Designing an antibody against a DUF2795 protein

The target is a DUF2795 domain-containing protein from Pseudonocardia, possibly just one domain of it. Its site spans helices and loops, mixing acidic and hydrophobic side chains.

Target: MGQDDRPADPDRVPVTRVEVLDFVGDLFGRGPVPRAALLAAARAEDARARLHEVLDAALPDRPLTGLDDLWRHVDVPEDLGAVRGSPSPR

Starting antibody Fv: VH: QVQLVQSGAEVKKPGSSVKVSCKASGYYFNVRIISWVRQAPGQGLEYLGYIYTYNGQFNYNDKFKGRVTITADKSTSTAYMELSSLRSEDTAVYYCARQRTLFSRMRSIVWGQGTMVTVSS VL: DVVMTQSPLSLPVTLGQPASISCRSSQSVVDLFGDTDLYWFQQRPGQSPRRLIYKVSKRDSGVPDRFSGSGSGTDFTLKISRVEAEDVGVYYCMQLSPLLLTFGQGTKLEIK

Predicted starting complex, target first:
């Protein structure tokens, strides 16, 4: 997995579920989560532009009921795979 | 309201093992990096290793090779660090620390309260 | 592995005067997004470390603006414009690359 190559351009790094959860995961588990709350959390955490674009384009204009609901709309890979110089995921 | 609560202080004899727990609250445990750091009396911070709770990926500081084991239990939102073959120089406060991951730029690293481990003969 | 080297290791400062702490990394500490993952931590006596600066120059929430970070490449600096009594403690630079934390030796700041 060409895993020693780190992109210099952050816009080339794909958005993943791990990244999304890093910014918004704490919002789930306490009832439905409004679109505005998800976008605000990403903004408050200074998320990169590509994450903002993905969320803005994909999130429905209604509260999300949970992570399963989130993934129905935000169609991104699970993760980037193992970081270079680290053990394989498993 | 994010907290890491560590297990209590321990007094151990040389040659034994210690396992320190680190229970997370107030966030999704499954997508976090939990790191372990120690500080011997009068010394600087020393990194032991990490676990990426999402997939179980881990790495250890070579200095502790063969003596440290870091694990996580997603069902209890708890990470563990076990250090074996204890020596007197392993006397230190052991901290767990949570990182938001490499992506978050605004959040501080959250530290546990520390666990004093004393190794004495 | 990345080695982080701080200087000075001991920094006595007169109250109200500036302080400057240097940190050098043995290699680049750029993350997956092209950001430089260089952090500064403060540890007051008897307390857990507290993050002051992330990504070279960005202050954490609640950190006074007398603290500033700068640098590029492998050379980084933490500055305190006017040292106050509560600034006593040990200051660490830290890198995160890619998932491995590495700390500098620490700089003990004291009031003369």
């Amino acid at each position: 997995m060409g895993q020693d190559d780190r992109p210099a351009d952050p816009d080339r790094v794909p958005v993943t579920r791990v990244e999304v959860l890093d910014f918004v995961g704490d919002l789930f588990g306490r009832g439905p989560v409004p679109r505005a709350a998800l976008l605000a959390a990403a903004r408050a955490e200074d998320a990169r532009a590509r994450l903002h674009e993905v969320l803005d384009a994909a999130l429905p204009d209604r509260p999300l009921t949970g992570l399963d609901d989130l993934w129905r709309h935000v169609d991104v890979p699970e993760d980037l795979g193992a970081v270079r110089g680290s053990p394989s995921p498993r | 309201q994010v907290q890491l609560v560590q297990s209590g202080a321990e007094v151990k004899k040389p040659g034994s093992s210690v396992k320190v727990s680190c229970k997370a609250s107030g966030y999704y445990f499954n997508v976090r990096i939990i790191s372990w750091v120690r500080q011997a009396p009068g010394q600087g911070l020393e990194y032991l290793g990490y676990i990426y709770t999402y997939n179980g990926q881990f790495n250890y500081n070579d200095k502790f090779k063969g003596r440290v084991t870091i694990t996580a239990d997603k069902s209890t939102s708890t990470a563990y660090m076990e250090l074996s073959s204890l020596r007197s120089e392993d006397t230190a406060v052991y901290y767990c620390a949570r990182q938001r991951t490499l992506f978050s730029r605004m959040r501080s690293i959250v530290w546990g309260q520390g666990t004093m481990v004393t190794v004495s003969s | 592995d990345v080695v982080m080297t701080q200087s000075p290791l001991s920094l006595p400062v007169t109250l109200g005067q500036p302080a400057s702490i240097s940190c050098r990394s043995s290699q680049s500490v750029v993350d997956l997004f092209g950001d430089t993952d260089l952090y500064w931590f403060q540890q007051r006596p008897g307390q857990s470390p507290r993050r002051l600066i992330y990504k070279v120059s960005k202050r954490d929430s609640g950190v006074p603006d007398r603290f500033s970070g700068s640098g590029s490449g492998t050379d980084f600096t933490l500055k305190i414009s006017r040292v106050e009594a509560e600034d006593v403690g040990v200051y660490y630079c830290m890198q995160l690359s890619p998932l491995l934390l590495t700390f500098g030796q620490g700089t003990k700041l004291e009031i003369k």

Binder residues carry HC (heavy chain) or LC (light chain), unprefixed residues are the target's, and numbering is sequential along each chain. All structures and outcomes here are computed, not measured. Each mutant is built on, and compared with, the best design so far, and only improvements carry forward.

1. Problem: HC Y52 rests against V18, and LC F33 against P10, V13 and R48. Would predicted binding be better or worse after HC Y52D + LC F33N? Solution: Worse. No reliable pose emerges. Small polar groups probably cannot replace rings on these largely nonpolar patches, though neither substitution can be blamed alone.

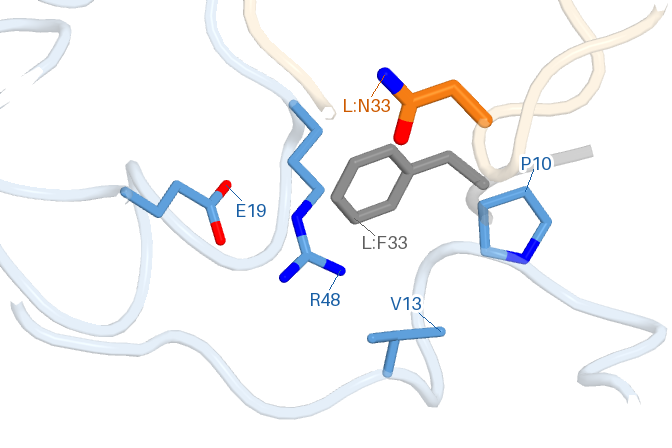
LC F33N, with the old side chain gray, the new one orange, and target P10, V13, E19 and R48 blue. These views use one predicted model apiece and draw its polar contacts as dashes; some don't hold up in repeat predictions, and the text doesn't count them.

2. Problem: LC L32 grazes P7, V13 and L80. What would you expect LC L32I to do to binding strength? Solution: Probably nothing. Isoleucine brushes P7, A8 and P10, and new contacts elsewhere, including HC Y54 with D79, bring no evident gain. This peripheral position seems to accept either isomer.

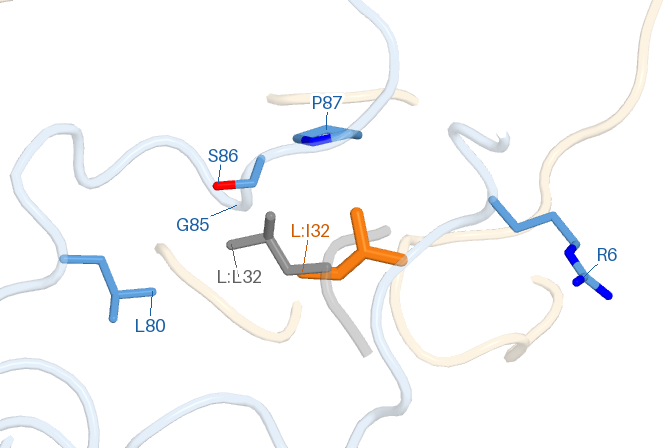
LC L32I with target R6, L80, S86 and P87.

3. Problem: HC Y27 brushes D26, while HC T101 lies against D22 and hydrogen-bonds to it. With HC Y27K + HC T101H, is the binder predicted to become less sticky? Solution: Yes, less sticky. The pose is uncertain. Histidine may be too bulky beside D22, although the lysine could also contribute.

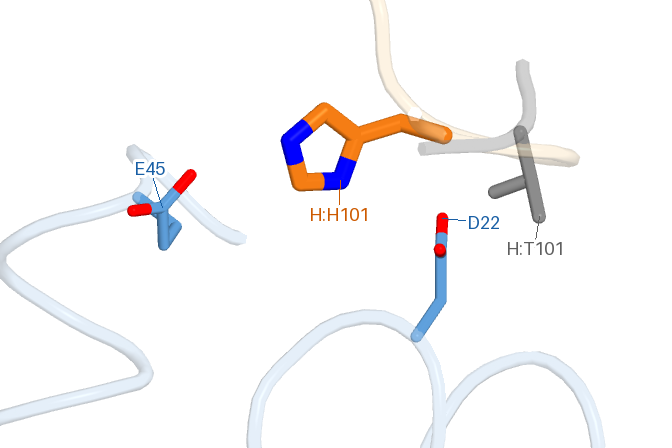
HC T101H with target D22 and E45.

4. Problem: HC Q57 leans on P87. How would modelled binding shift with HC Q57P? Solution: It would likely weaken. The mutant cannot be placed confidently. Proline restricts the backbone and lacks an amide hydrogen, so it may distort CDR-H2.

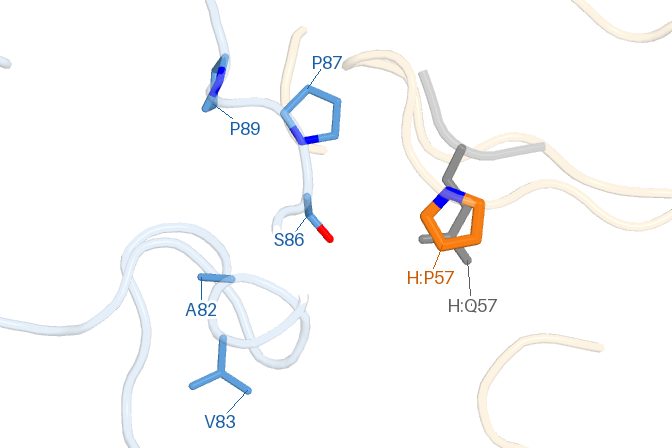
HC Q57P with target S86, P87 and P89.

5. Problem: HC Y28 touches G25 and L67 and bonds through its backbone to D26; HC Q57 meets P87. Is HC Y28S + HC Q57I favourable for binding? Solution: Neutral, by prediction. Serine only skims D26, and isoleucine D79. The pose shifts, and HC Y54 trades V18 and its E78 hydrogen bond for L21, which may offset the losses.

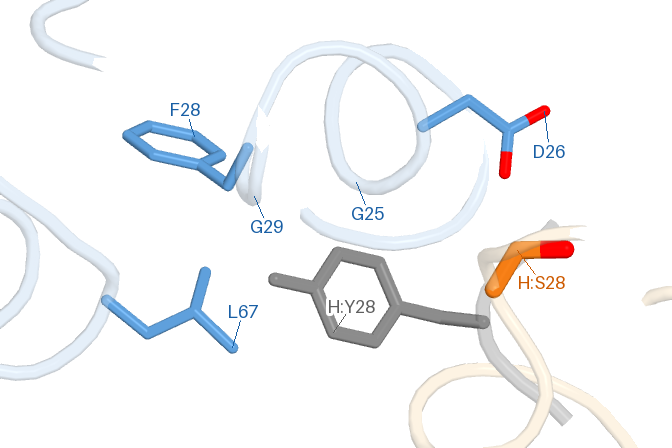
HC Y28S with target G25, D26 and L67.

6. Problem: HC F103, in CDR-H3, sits against E19 and F23. Is the binder improved by HC F103Y? Solution: It appears so in the prediction, and the substitution is kept. Tyrosine itself finds no lasting contact. The binder repositions: HC V31 gains G25, HC Y28 moves from G25 to G29, HC Y54 leaves V18, and HC R32 exchanges its D22 salt bridge for a hydrogen bond to the L21 backbone. The added hydroxyl may help indirectly by favouring this arrangement.

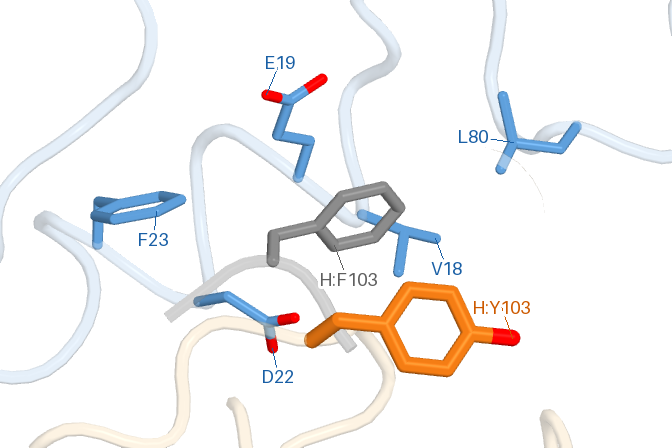
HC F103Y with target V18, E19, D22 and F23.

7. Problem: HC Y54 now nestles against L21 and L67 and hydrogen-bonds to W71; LC D31 grazes A8. Would predicted binding be better or worse after HC Y54D + LC D31T? Solution: Far worse, apparently. No dependable pose remains. Aspartate removes a ring and brings negative charge toward an acidic target, a plausible cause that this pair does not isolate.

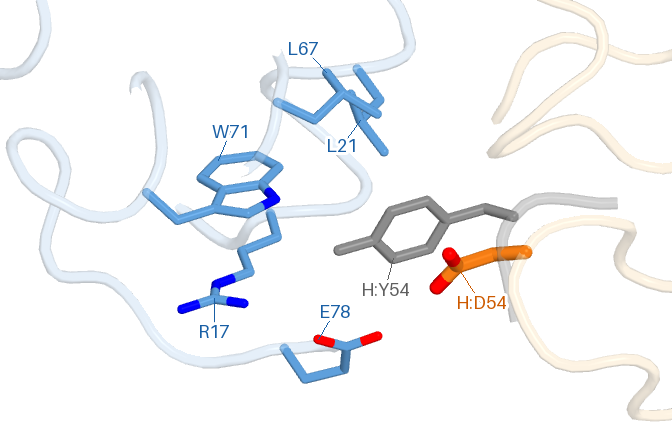
HC Y54D laid onto the earlier design's pose, with target L21, L67, W71 and E78.

8. Problem: HC V31 fits against L21 and G25, while HC Y52 skims V18 and L21. What would you expect HC V31L + HC Y52W to do to binding? Solution: Probably weaken it. The binder's placement becomes unclear. Both side chains grow, so either might crowd the helix around L21.

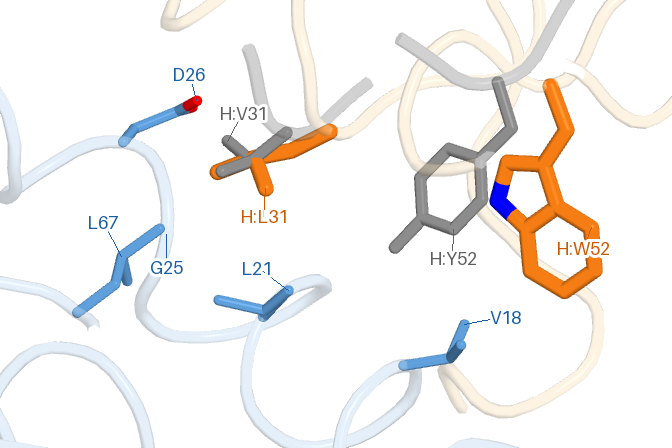
HC V31L + HC Y52W with target V18, L21 and G25.

9. Problem: HC Y52 lightly meets V18 and L21, and HC Y54 engages L21, L67 and W71. With HC Y52M + HC Y54A, does the modelled binder become less sticky? Solution: Yes, much less sticky. There is no trustworthy pose. Alanine can supply neither tyrosine's broad surface nor its hydroxyl, which may explain the drop, though methionine could share the blame.

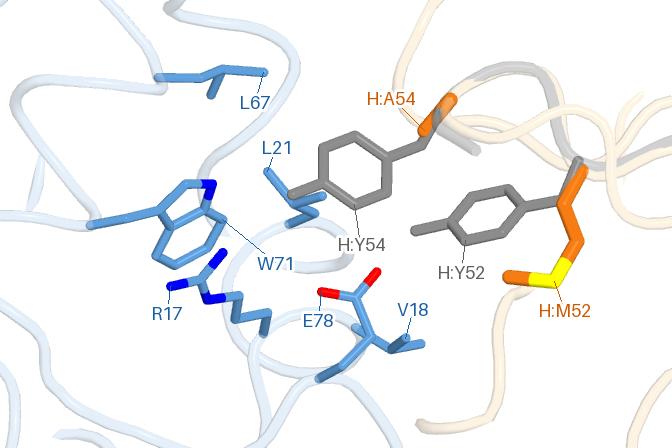
HC Y52M + HC Y54A laid onto the earlier design's pose, with target V18, L21, L67 and W71.

10. Problem: HC R32 bonds to the L21 backbone and forms a salt bridge with D26; HC Y54 meets L21, L67 and W71. How would predicted binding shift with HC R32N + HC Y54V? Solution: It would likely weaken greatly. The pose is unresolved. Losing arginine's charge and reach may hurt, as may losing the ring: every large drop so far involves replacing HC Y54, always alongside another substitution.

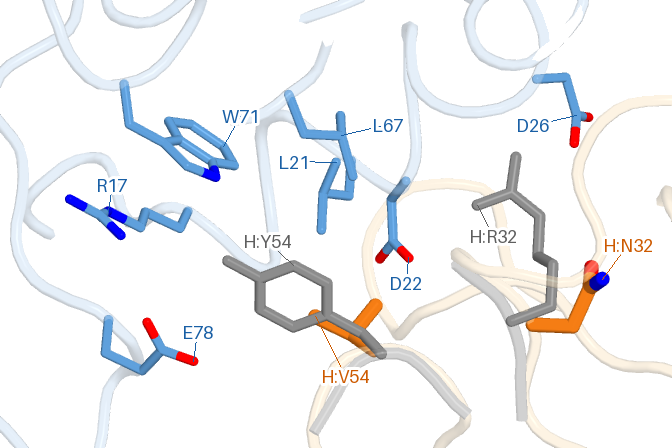
HC R32N + HC Y54V laid onto the earlier design's pose, with target L21, D26, L67 and W71.

11. Problem: HC Y28 lies over target D26, F28 and G29, with a backbone bond to D26. HC R100 touches D22, bonds to its backbone and pairs with E45. Is HC Y28N + HC R100L favourable? Solution: Yes, it is predicted to be, and both are kept. Asparagine retains the D26 bond and adds hydrogen bonds to the backbone of target G25 and F28; leucine has no stable contact. In the shifted pose, HC Y103 gains E19 and D22 and LC P98 gains R84, while HC T101 loses V18 and a backbone bond to D22. Either the new bonds or the repositioning could explain the gain.

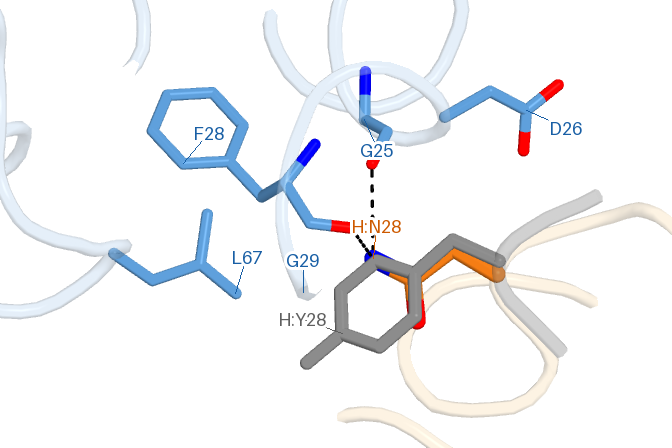
HC Y28N with target G25, D26, F28 and G29.

12. Problem: HC N28 hydrogen-bonds to target G25, D26 and F28. Is the binder improved by HC N28F? Solution: It appears not; predicted binding hardly changes. Phenylalanine keeps the backbone bond to D26 and covers target D26, F28, G29 and L67. HC S104 gains a backbone bond to D22, while LC P98 loses R84. Ring packing seems to compensate for the amide's hydrogen bonds.

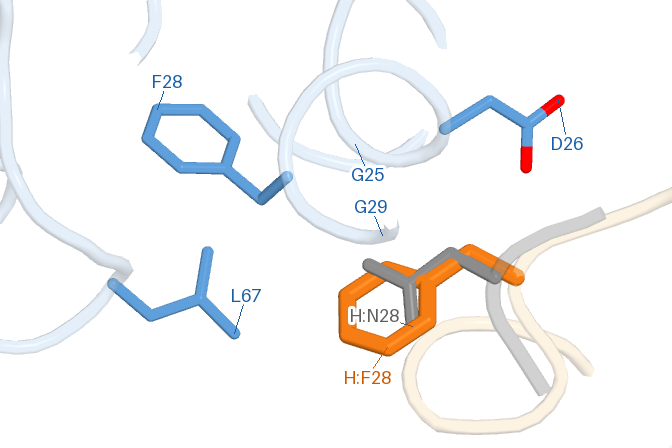
HC N28F with target D26, F28, G29 and L67.

13. Problem: HC R105 has no consistent partner, and LC F33 covers P10, V13 and R48. Would predicted binding be better or worse after HC R105K + LC F33L? Solution: Better, and both carry forward. Lysine also stays free, and leucine meets the same residues as the ring did. The contacts do not explain the gain, but this patch apparently needs no aromatic partner.

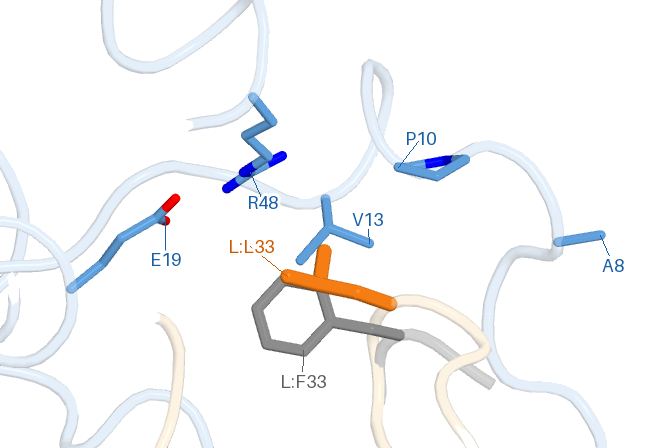
LC F33L with target P10, V13 and R48.

14. Problem: HC T101 presses on D22, and HC S104 on D22, F23 and E45. What would you expect HC T101G + HC S104G to do to binding? Solution: Probably weaken it sharply. HC G101 only grazes D22, and HC G104 disengages. The pose moves, bringing HC F58 onto G85 and S86 and taking LC P98 off R84. The glycines likely remove close packing and loosen CDR-H3.

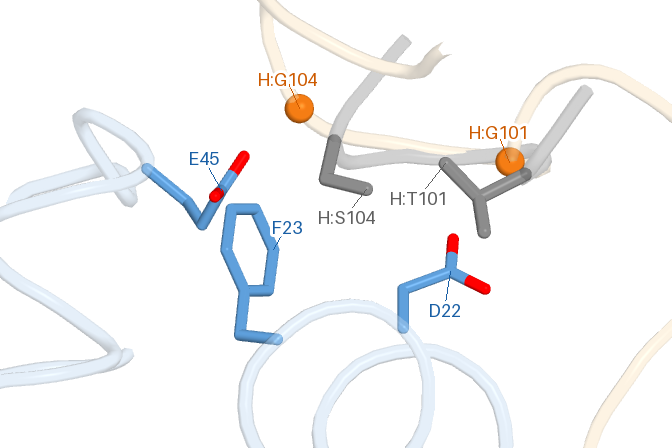
HC T101G + HC S104G with target D22, F23 and E45.

15. Problem: HC F58 just reaches P87. With HC F58H, is the binder predicted to become less sticky? Solution: No, about equally sticky. Histidine settles against P89. This edge of the interface seems to tolerate either ring.

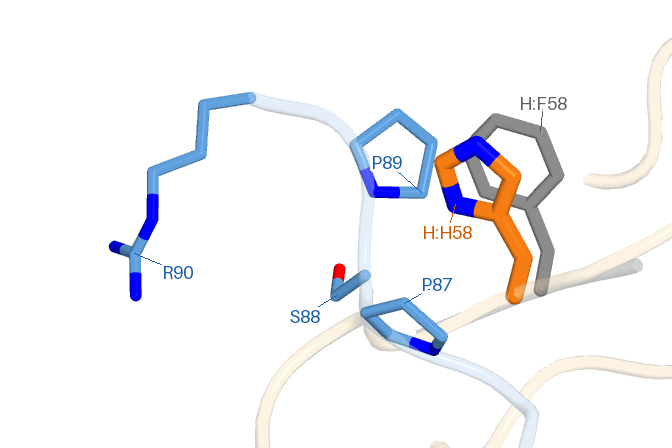
HC F58H with target P87, S88, P89 and R90.

16. Problem: HC N28 bonds to target G25, D26 and F28, while LC L32 brushes V13 and A82. How would computed binding shift with HC N28F + LC L32P? Solution: It would probably not shift. Phenylalanine covers target D26, F28, G29 and L67, proline skims V13 and R84, and LC P98 loses R84. Packing again seems to stand in for hydrogen bonding.

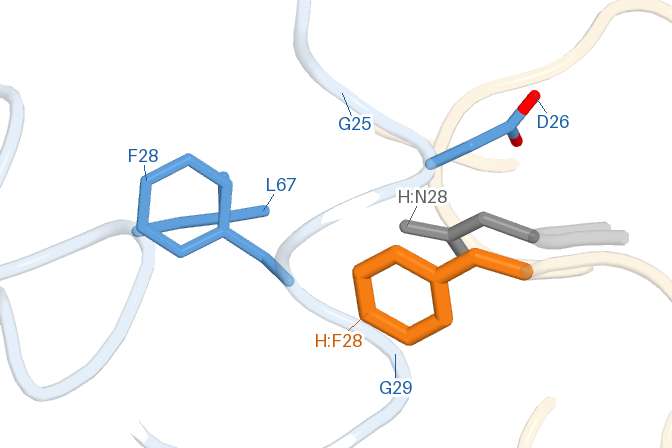
HC N28F with target G25, D26, F28, G29 and L67.

17. Problem: HC L102 bonds through its backbone to D22, and LC L32 grazes V13 and A82. Is HC L102G + LC L32P favourable? Solution: No, it is predicted to be unfavourable. Glycine keeps the D22 bond, and proline's backbone bonds to that of A8. HC T101 trades packing against D22 for hydrogen bonds to it and contact with V18, while HC R32 loses its bond to the D22 backbone. Since mutant 16 tolerates the proline, added flexibility from glycine is the likelier cause.

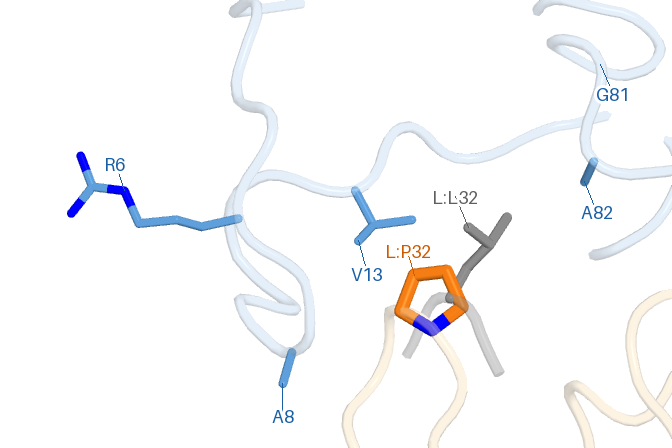
LC L32P with target A8, V13 and A82.

The best design overall is mutant 13, carrying HC Y28N + HC R100L + HC F103Y + HC R105K + LC F33L. It is predicted to bind far better than the start, with moderate confidence in its modelled interface.

Final design: VH: QVQLVQSGAEVKKPGSSVKVSCKASGYNFNVRIISWVRQAPGQGLEYLGYIYTYNGQFNYNDKFKGRVTITADKSTSTAYMELSSLRSEDTAVYYCARQLTLYSKMRSIVWGQGTMVTVSS VL: DVVMTQSPLSLPVTLGQPASISCRSSQSVVDLLGDTDLYWFQQRPGQSPRRLIYKVSKRDSGVPDRFSGSGSGTDFTLKISRVEAEDVGVYYCMQLSPLLLTFGQGTKLEIK

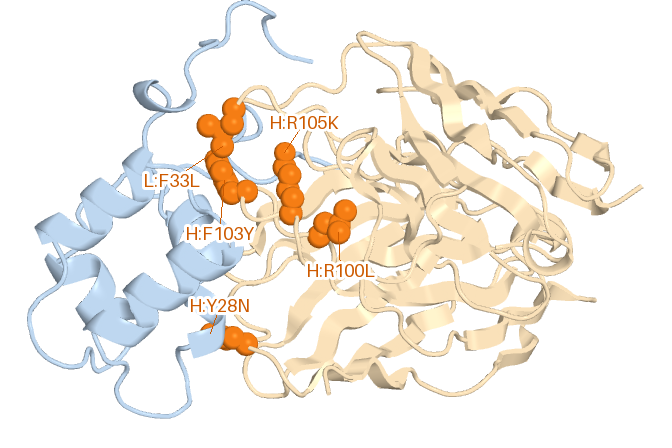
The final complex, with the target pale blue, the binder pale orange, and side chains that differ from the start as orange spheres.

What does this target want? The predictions favour a heavy chain fitted closely around V18 to D26. Compact HC V31 meets L21 and G25, and aromatic HC Y52 meets V18. HC Y54 offers a ring to L21 and hydrogen bonds to R17 and W71. Positive charges sit opposite acids, HC R32 at D26 and HC R107 at E45. CDR-H3 surrounds D22 with the small side chains of HC T101 and HC S104, the backbone of HC L102 and the ring of HC Y103.

At the margins, the predictions accept either an amide or a ring at HC position 28, and favour a hydrophobic residue such as LC L33 against P10, V13 and R48. They argue against proline at HC position 57. On the evidence of paired substitutions, they also disfavour glycines in this stretch of CDR-H3, extra bulk beside L21 and D22, and small or acidic replacements for HC Y54.